Designing a minibinder against a Caulobacteraceae DUF4826 protein

The target is a DUF4826 domain-containing protein from the Caulobacteraceae, possibly one domain of a longer chain. Its sequence is: MTDQDEEAWCDARRSEVVEYLDRASLHHGEIGEWPAWHIAPYVSLWAIESVIAPGSVGWWALCGDLPTDYCAANDCRSPREAVAKIARTWLKSVAETAPDDTTLQGLGLDASLGPMLTSRANALLDWERDPAIWAEDR

The starting binder has 83 residues and three helices: EEEEEEDDEGGLTRRQARRYLGGPDGRTPAARARRAARRAKPESRIQKYDALLAILVPLIAELRETNPDFTPEQEAALWALLR

The predicted pose of the binder on its target:
């Protein structure tokens, strides 16, 4: 993958995050112009500015060859922690397959697509456990 | 003191937040060189899970449609390969 291909990929992912947050009706500040962390063409993680605390990260959004999702940044101090939090939330949601659980429906998935979500969560956690992935992005 | 711990909110320092919210610095030649070095490391993890899914999803769908003897226990054993 060339640098130009990577930049185009990142630009496309940012547009998907913008559209996703609009659909989720999240009231948010600035979305970072470049991913806080990414492995093209698989995954990108975006810092999103808090509205109530300008200059602070309010949320993290995940986008790539996986469902788009976000989490609050109040208990995540790094992209690494955010990736792990989202992945673990996905695994928990798959394990809790109640009919009125909106988490899988919010991801556009039903219970029959649980194995896909599980596979992506496990890939994220494999990356999270590898310190070499994060040495540059502290 | 310059650490700027965000004690009143928890989470990131202002310096860290500015780094993560940062703009076009990710497109500088130095930033590109750092990413290129990181990309040289093996990134096969999602490819492994994709290869498994590419096999398992259609296989299990076909087994469910064409084999009335295909049991839930057998299906669960196949899904366990994703672990």
């Amino acid at each position: 993958m060339t640098d130009q291909d990577e930049e185009a990929w990142c630009d496309a992912r940012r547009s998907e995050v913008v559209e996703y947050l609009d659909r989720a009706s999240l009231h948010h500040g600035e979305i970072g112009e470049w991913p806080a962390w990414h492995i093209a063409p698989y995954v990108s993680l975006w810092a999103i500015e808090s509205v109530i605390a300008p200059g602070s990260v309010g949320w993290w959004a995940l986008c790539g060859d996986l469902p788009t999702d976000y989490c609050a940044a109040n208990d995540c101090r790094s992209p690494r922690e955010a990736v792990a939090k989202i992945a673990r939330t996905w695994l928990k949601s798959v394990a809790e397959t109640a009919p009125d659980d909106t988490t899988l429906q919010g991801l556009g998935l039903d219970a029959s697509l649980g194995p896909m979500l599980t596979s992506r969560a496990n890939a994220l956690l494999d990356w999270e456990r590898d310190p070499a992935i994060w040495a540059e992005d502290r | 003191e310059e650490e700027e711990e965000e004690d009143d909110e928890g989470g990131l320092t202002r310096r860290q937040a500015r780094r993560y919210l940062g703009g076009p610095d990710g497109r500088t030649p130095a930033a590109r060189a750092r990413r290129a070095a990181r990309r040289a490391k093996p990134e096969s993890r999602i490819q492994k899970y994709d290869a498994l899914l590419a096999i398992l999803v259609p296989l299990i769908a076909e087994l469910r449609e064409t084999n009335p003897d295909f049991t839930p226990e057998q299906e669960a054993a196949l899904w366990a390969l994703l672990r």

The target's site spans an acidic stretch around Asp3, Glu6 and Glu7, a strand-and-loop surface including Ala47, Val57 and Trp60, and a largely helical face from Pro115 to Asp130. All structures and outcomes here are computed, not measured, with each substitution's effect inferred from how a structure prediction model rates the interface.

Each round changes residues of the binder and is compared with the baseline, the best design so far.

1. The first round puts lysine in place of Arg19, glutamine in place of Gly26, leucine in place of Ile46 and tyrosine in place of Leu82. On the target, Arg19 hydrogen-bonds to Arg138's backbone, Gly26 grazes Trp34, Ile46 nestles among Tyr42, Arg120, Ala123 and Trp127, and Leu82 meets Pro115 and Asn122. Is predicted binding tightened or loosened? Loosened, by the look of it. The variant cannot be placed reliably, so no single substitution can be blamed.

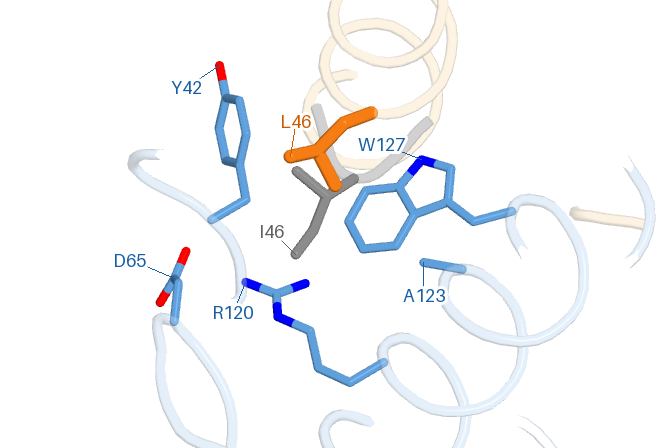
Leucine (orange) in place of Ile46 (gray), with the target's Tyr42, Arg120, Ala123 and Trp127 in blue. Throughout, dashed lines are the polar contacts of just the one model drawn; a bond that most other predictions lack is treated as absent in the text.

2. Next come tyrosine in place of both Arg32 and Arg39, and histidine in place of Arg35. These second-helix arginines form salt bridges with the target's Asp3, Glu6 and Glu7. Does the change compromise recognition? Yes, in the prediction it does. No dependable complex emerges, plausibly because so much positive charge is withdrawn from an acidic patch at once.

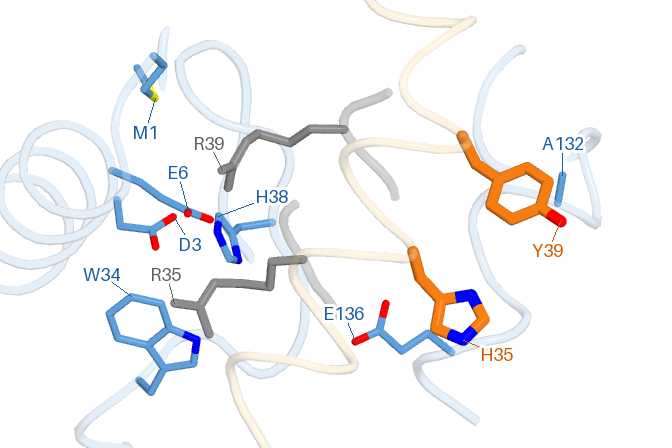
Histidine at 35 and tyrosine at 39, overlaid on the baseline's pose near the target's Asp3, Glu6 and His38.

3. Tyrosine goes in place of Arg45, which lies against the target's Asp126 and Trp127 and pairs with Asp130. Is the effect on predicted affinity positive, negative or null? Positive, and this becomes the baseline. Tyrosine touches the same neighbors and hydrogen-bonds to Asp130. Its ring probably suits the tryptophan surface, while its hydroxyl still offers the aspartate a partner.

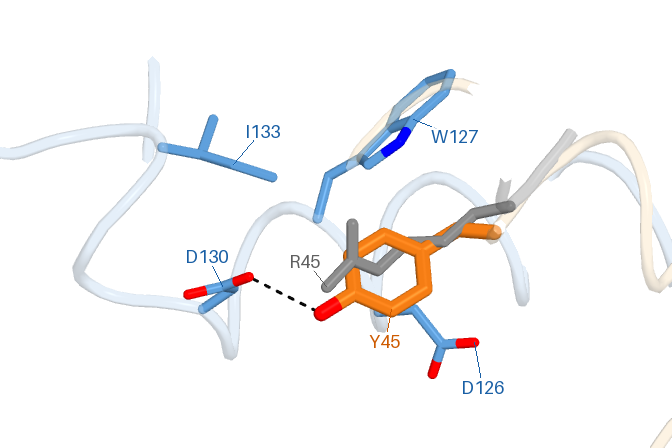
Tyrosine in place of Arg45, beside the target's Asp126, Trp127 and Asp130.

4. This round puts phenylalanine in place of Leu21, lysine in place of Arg34 and glutamate in place of Leu53. On the target, Leu21 covers Ala47, Ile48, Glu49 and Val57, Arg34 pairs with Glu136, and Leu53 rests on Pro115, Met116 and Ser119. Would you expect tighter or looser binding than the baseline's? Looser, the model says. Phenylalanine reaches additional residues, but lysine drops the salt bridge and glutamate hardly meets its patch, whose largely nonpolar surface probably suits a charge poorly.

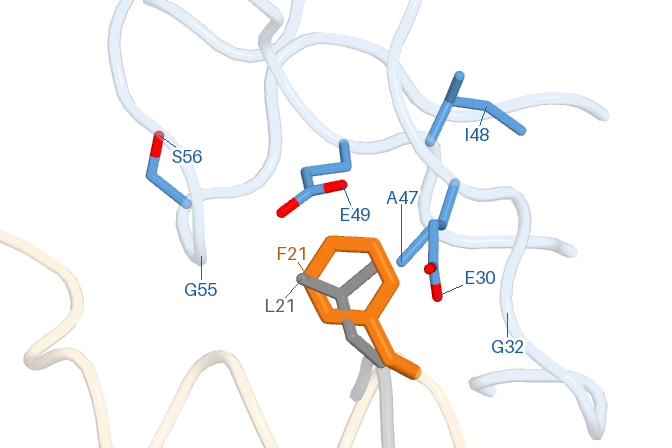
Phenylalanine in place of Leu21, by the target's Ala47, Ile48, Glu49 and Ser56.

5. With glutamine in place of Glu4, a loop residue that has no lasting contact with the target, is predicted binding tightened or loosened? Seemingly neither, so the baseline stands. Glutamine also stays clear of the target, and salt bridges gained by the binder's Arg39 bring no evident benefit.

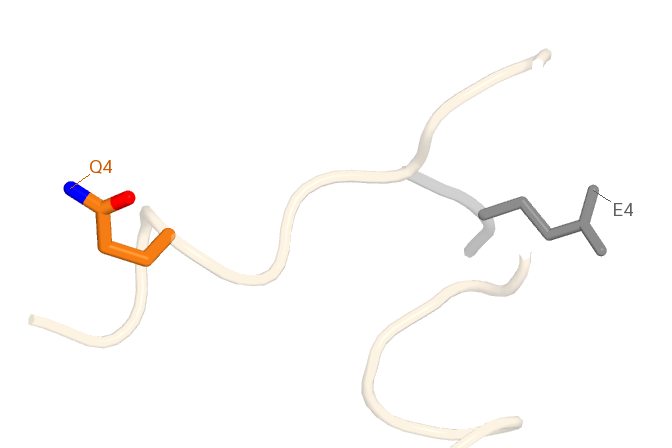
Glutamine in place of Glu4, with the earlier binder overlaid on the new pose and no target residue nearby.

6. Now tyrosine goes in place of Arg32, isoleucine in place of both Pro42 and Val57, and glutamate in place of Tyr49. On the target, Arg32 meets Asp3 and Glu7, Pro42 touches Ile133, and Tyr49 spans Ser119, Asn122, Ala123 and Asp126; Val57 has no partner. Does this compromise recognition? No, predicted recognition improves, and all four are kept. Tyr32 lies on the target's Asp3 and Glu6 and hydrogen-bonds to Glu7, Glu49 hydrogen-bonds to Ser119, and Ile57 remains unengaged. Ile42 settles against the target's Ile39, Tyr42 and Trp127. Filling that hydrophobic patch and removing a helix proline could both help, though the credit cannot be divided.

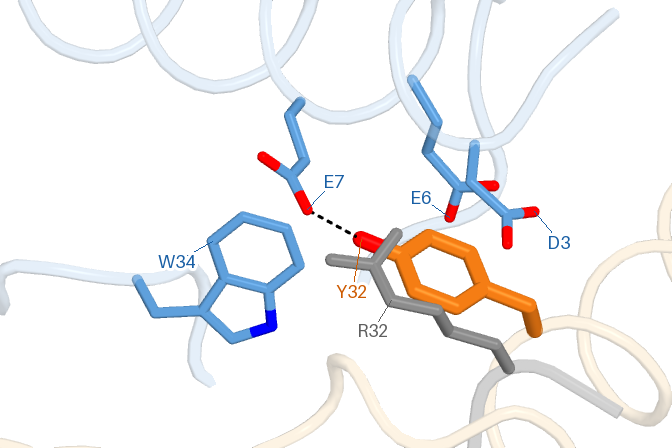
Tyrosine in place of Arg32, near the target's Asp3, Glu6, Glu7 and Trp34.

7. Here we have glutamine in place of Tyr20, alanine in place of Gly26, serine in place of Thr28 and glutamate in place of Ile46. Tyr20 sits against the target's Ala36, Trp60 and Pro79, and Ile46 against Tyr42, Arg120 and Trp127; Gly26 skims Trp34, and Thr28 is free. Is the effect on computed affinity positive, negative or null? Strongly negative. The model finds no convincing arrangement, perhaps because two hydrophobic contacts are handed to polar side chains.

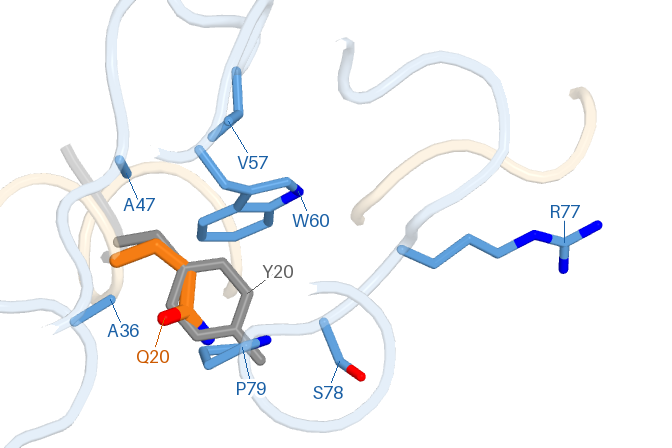
Glutamine in place of Tyr20, near the target's Ala36, Trp60 and Pro79.

8. This variant has leucine in place of Arg39, phenylalanine in place of Ile42, serine in place of Ile46 and methionine in place of Leu53. Arg39 binds the target's Glu6 and Ala40 backbone, both isoleucines touch Tyr42 and Trp127, and Leu53 covers Pro115 and Met116. Would you expect it to bind more tightly or more loosely? Far more loosely, by prediction. Its position on the target is uncertain, but leucine cannot form a salt bridge and serine offers little hydrophobic surface, so either could contribute.

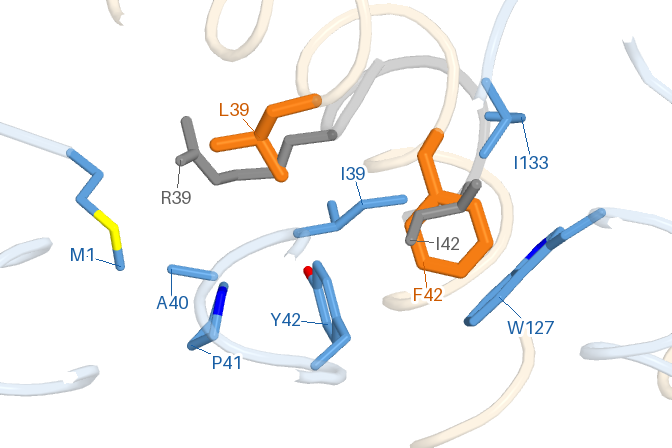
Leucine at 39 and phenylalanine at 42, near the target's Ile39, Ala40, Tyr42 and Trp127.

9. Methionine goes in place of Ala17, lysine in place of Arg35 and phenylalanine in place of Leu82. Ala17 touches the target's Ser56, Arg35 binds Glu6 and His38, and Leu82 now has no stable partner. Is modelled binding tightened or loosened? Greatly loosened, it appears, with no trustworthy complex to inspect. Lysine preserves the charge, so arginine's broader hydrogen bonding may matter, or the bulkier residues may fit badly.

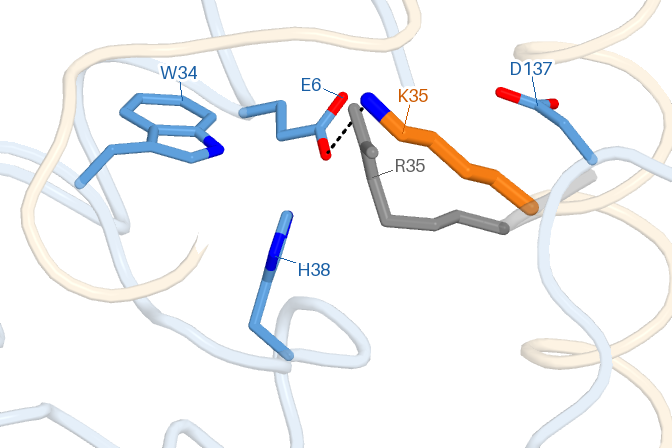
Lysine in place of Arg35, by the target's Glu6, Trp34 and His38.

10. Glutamine in place of Glu4 returns, with glutamate in place of Ala37. Neither original residue holds on to the target. Does the pair compromise recognition? No, modelled recognition improves, and both enter the baseline. Gln4 now touches the target's Asn74 and the binder's Glu3 reaches Trp59, while Glu37 contacts nothing there. Glutamine alone was neutral on an earlier baseline, so the source of the gain is unclear.

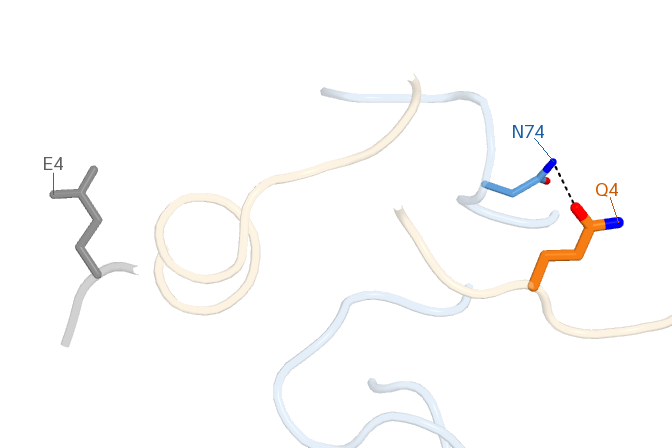
Glutamine in place of Glu4 beside the target's Asn74, with the earlier binder overlaid on the new pose.

11. Aspartate goes in place of Glu2, which brushes the target's Trp59 and Ala72, and glutamate in place of Lys41, which pairs with the target's Asp130. Is the effect on predicted affinity positive, negative or null? Essentially null, and neither is adopted. Asp2 loses touch, and Glu41 puts a like charge beside Asp130, suggesting that this salt bridge contributes little.

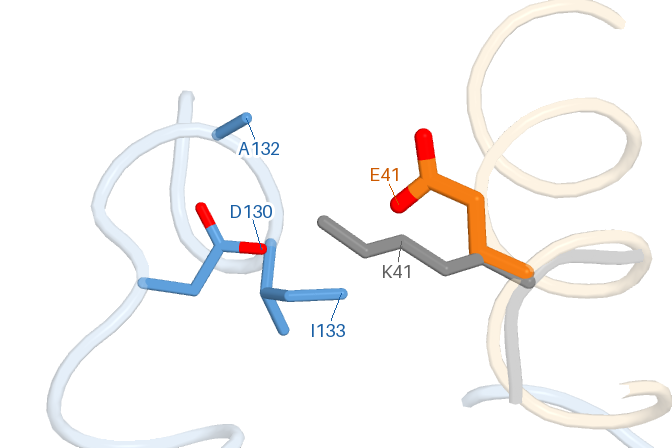
Glutamate in place of Lys41, near the target's Asp130, Ala132 and Ile133.

12. Next are histidine in place of Arg27, which leans on the target's Trp34, and serine in place of Glu49, which hydrogen-bonds to the target's Ser119. Would you expect a tighter or looser hold? Looser, according to the model. Histidine keeps Trp34 and hydrogen-bonds to Glu7, but serine scarcely reaches Ser119. The binder's Tyr45 also loses its contact with Ala123 and hydrogen bond to Asp126, so a weakened grip on that target helix may be responsible.

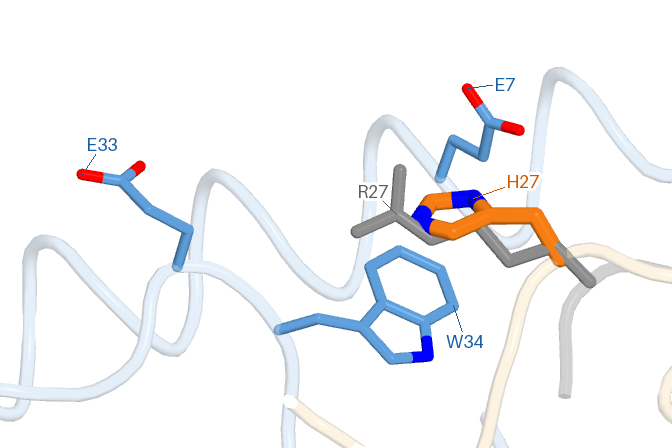
Histidine in place of Arg27, by the target's Glu7, Glu33 and Trp34.

13. Tyrosine goes in place of Lys41, the partner of the target's Asp130, and leucine in place of Glu43, which touches and hydrogen-bonds to the target's Tyr42. Is predicted binding tightened or loosened? Loosened, by the look of it. Tyr41 hydrogen-bonds to Asp130 and meets Ile133, whereas Leu43 only grazes Tyr42. Since position 41 tolerated charge reversal, the lost hydrogen bond at 43 is the likelier cause.

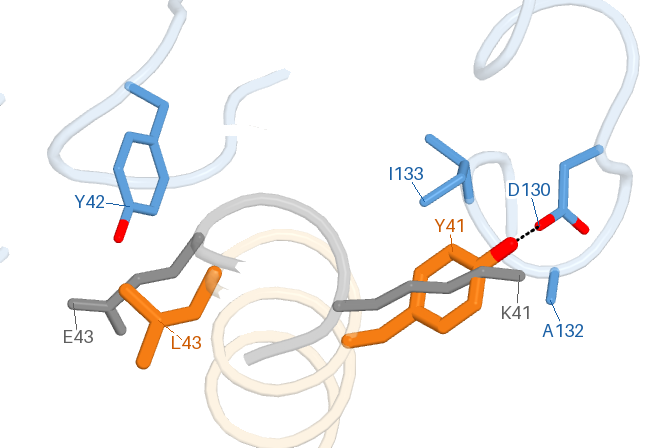
Tyrosine at 41 and leucine at 43, near the target's Tyr42, Asp130 and Ile133.

14. Does arginine in place of Ala33, a second-helix residue without a target partner, compromise recognition? No, predicted recognition is about the same, and the baseline stays. Arginine finds no partner either, and a new contact between the binder's Arg83 and the target's Asn122 makes no apparent difference.

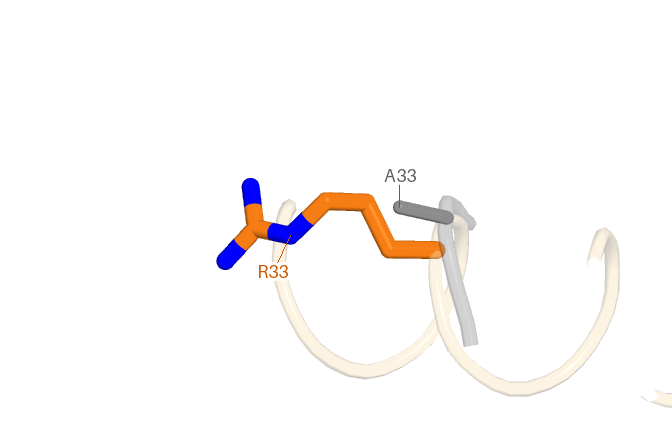
Arginine in place of Ala33, with no target residue close enough to show.

15. Arginine in place of Ala33 is now joined by valine in place of Ala40 and alanine in place of Ser44. None of the old residues engages the target steadily. Is the effect on computed affinity positive, negative or null? Positive, and all three carry forward. The new side chains also stay off the target, though the binder's Gly26 gains a backbone hydrogen bond to Trp34. As Arg33 alone was neutral, Val40 or Ala44 is probably involved, perhaps through the binder's own fold; alanine favors helices more than serine does.

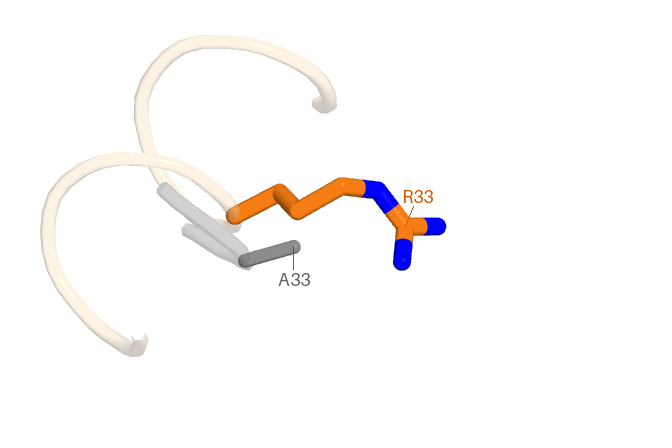
Arginine in place of Ala33, without any target residue in drawing range.

16. This round puts arginine in place of Glu6, asparagine in place of Tyr32, threonine in place of Lys41 and glutamate in place of Asp50. The binder's Glu6 is unengaged, Tyr32 covers the target's Asp3, Glu6 and Glu7, Lys41 pairs with Asp130, and Asp50 pairs with Arg120 despite nearby Asp65. Would you expect tighter or looser binding? Much looser, in the prediction. Arg6 reaches the target's Ala73 and Asn74, Asn32 hydrogen-bonds to Asp3 but leaves Glu7, and Thr41 touches Ile133. Glu50 loses the Arg120 salt bridge, which, with the missing ring at 32, may explain the decline.

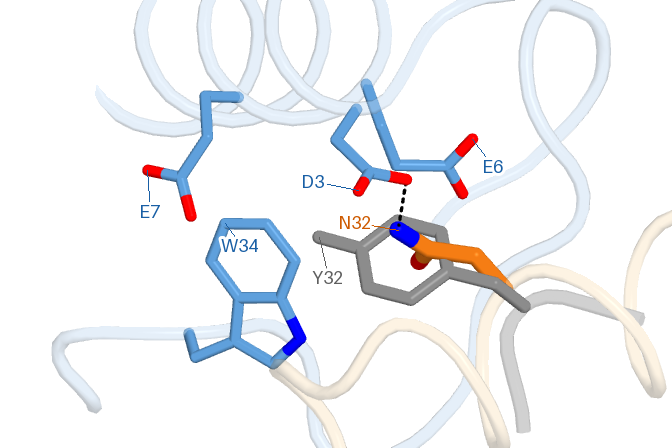
Asparagine in place of Tyr32, near the target's Asp3, Glu6 and Glu7.

17. Tryptophan goes in place of Tyr20, aspartate in place of Arg27 and methionine in place of Glu49. On the target, Tyr20 fits against Ala36, Trp60 and Pro79, Arg27 touches Trp34 and now pairs with Glu7, and Glu49 binds Ser119. Is modelled binding tightened or loosened? Sharply loosened, it seems. The complex is too uncertain to read, but tryptophan may overfill its space and aspartate may repel Glu7.

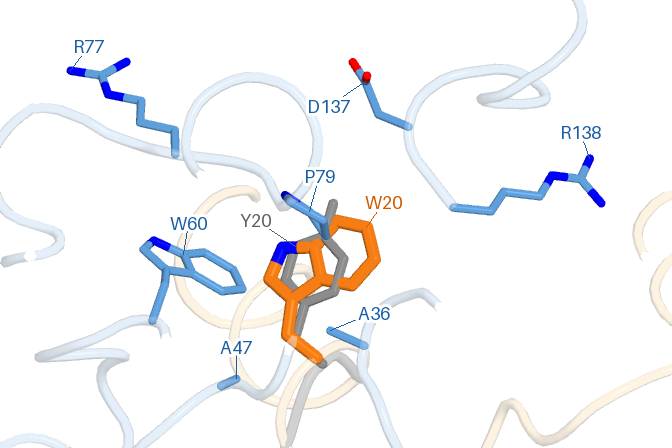
Tryptophan in place of Tyr20, near the target's Ala36, Trp60 and Pro79.

18. Histidine goes in place of Leu21, which covers the target's Ala47, Ile48, Glu49 and Val57, and asparagine in place of Lys41, Asp130's partner. Does this compromise recognition? Yes, the prediction is far worse. Histidine loses the target's Val57, Asn41 disengages, and the binder's Leu12 and Tyr45 slip off Trp60 and Trp127. Given the earlier tolerance at 41, a polar ring on leucine's hydrophobic patch is the stronger suspect.

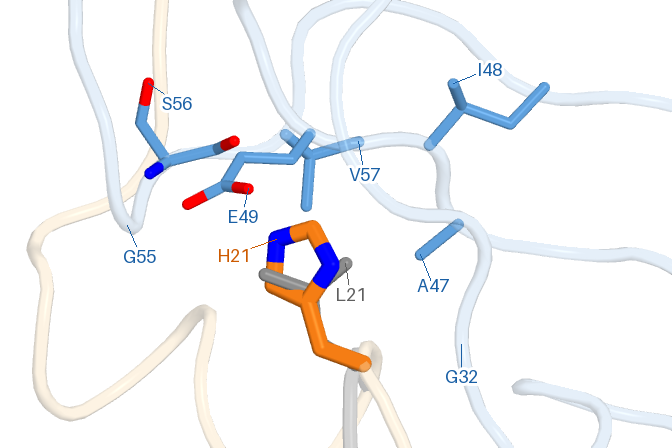
Histidine in place of Leu21, by the target's Ala47, Ile48, Glu49 and Val57.

19. Lysine goes in place of the unengaged Glu9, and histidine in place of Glu43, which hydrogen-bonds to the target's Tyr42. Is the effect on predicted affinity positive, negative or null? About null, leaving the baseline unchanged. Lys9 merely brushes the target's Asn74. His43 preserves both the packing and the hydrogen bond to Tyr42, suggesting that this position needs a polar partner more than a negative charge.

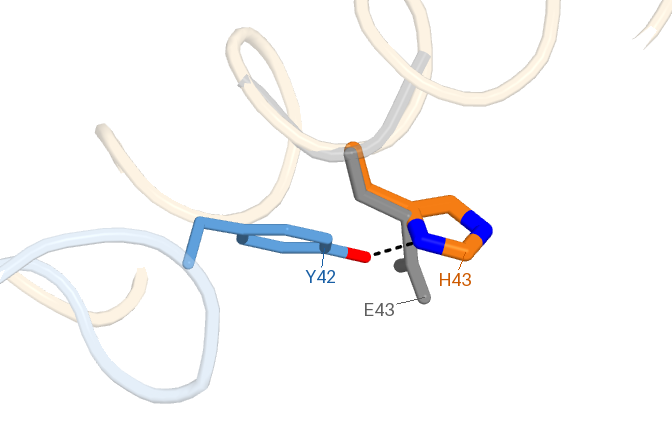
Histidine in place of Glu43, beside the target's Tyr42.

The best design is that of round 15, which also carries the substitutions of rounds 3, 6 and 10. Its modelled interface is confident, and it is predicted to bind far better than the start. Its sequence is: EEEQEEDDEGGLTRRQARRYLGGPDGRTPAAYRRRAERRVKIEAYIQKEDALLAILIPLIAELRETNPDFTPEQEAALWALLR

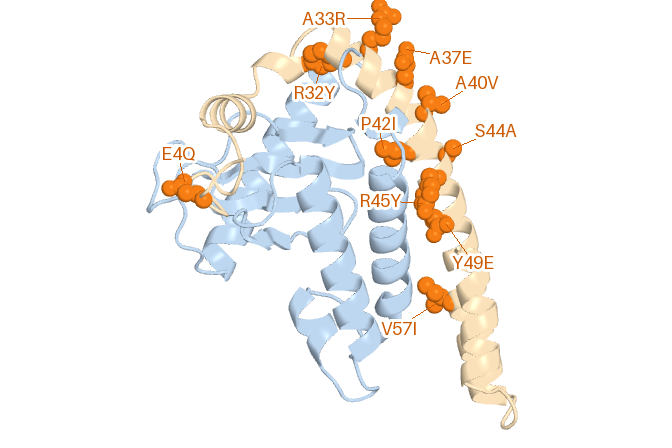
The final complex, with the target pale blue, the binder pale orange and side chains changed from the start as orange spheres.

The predictions favor a binder whose second helix combines hydrophobic packing with selected charges. Tyrosine at 45, against the target's Asp126 and Trp127, is the only substitution that helps on its own. Beside it, isoleucines at 42 and 46 cover the target's Tyr42 and Trp127, and Leu53 covers Pro115 and Met116. The best design keeps Arg35 and Arg39 facing the target's Glu6, Tyr32 and Arg27 at Glu7, and Asp50 opposite Arg120, with hydrogen-bonding side chains at 43 and 49 for the target's Tyr42 and Ser119. From the first helix, Tyr20 and Leu21 cover the surface around the target's Trp60 and Val57, helped by the loop residue Leu12.

The predictions disfavor polar replacements at binder positions 20, 21, 46 and 53, larger rings at 20 and 21, and removing the arginines at 35 and 39. These warnings come from combined substitutions, so each is provisional. A salt bridge at 41 appears dispensable, and positions away from the interface deserve attention, since changing them can still improve predicted binding.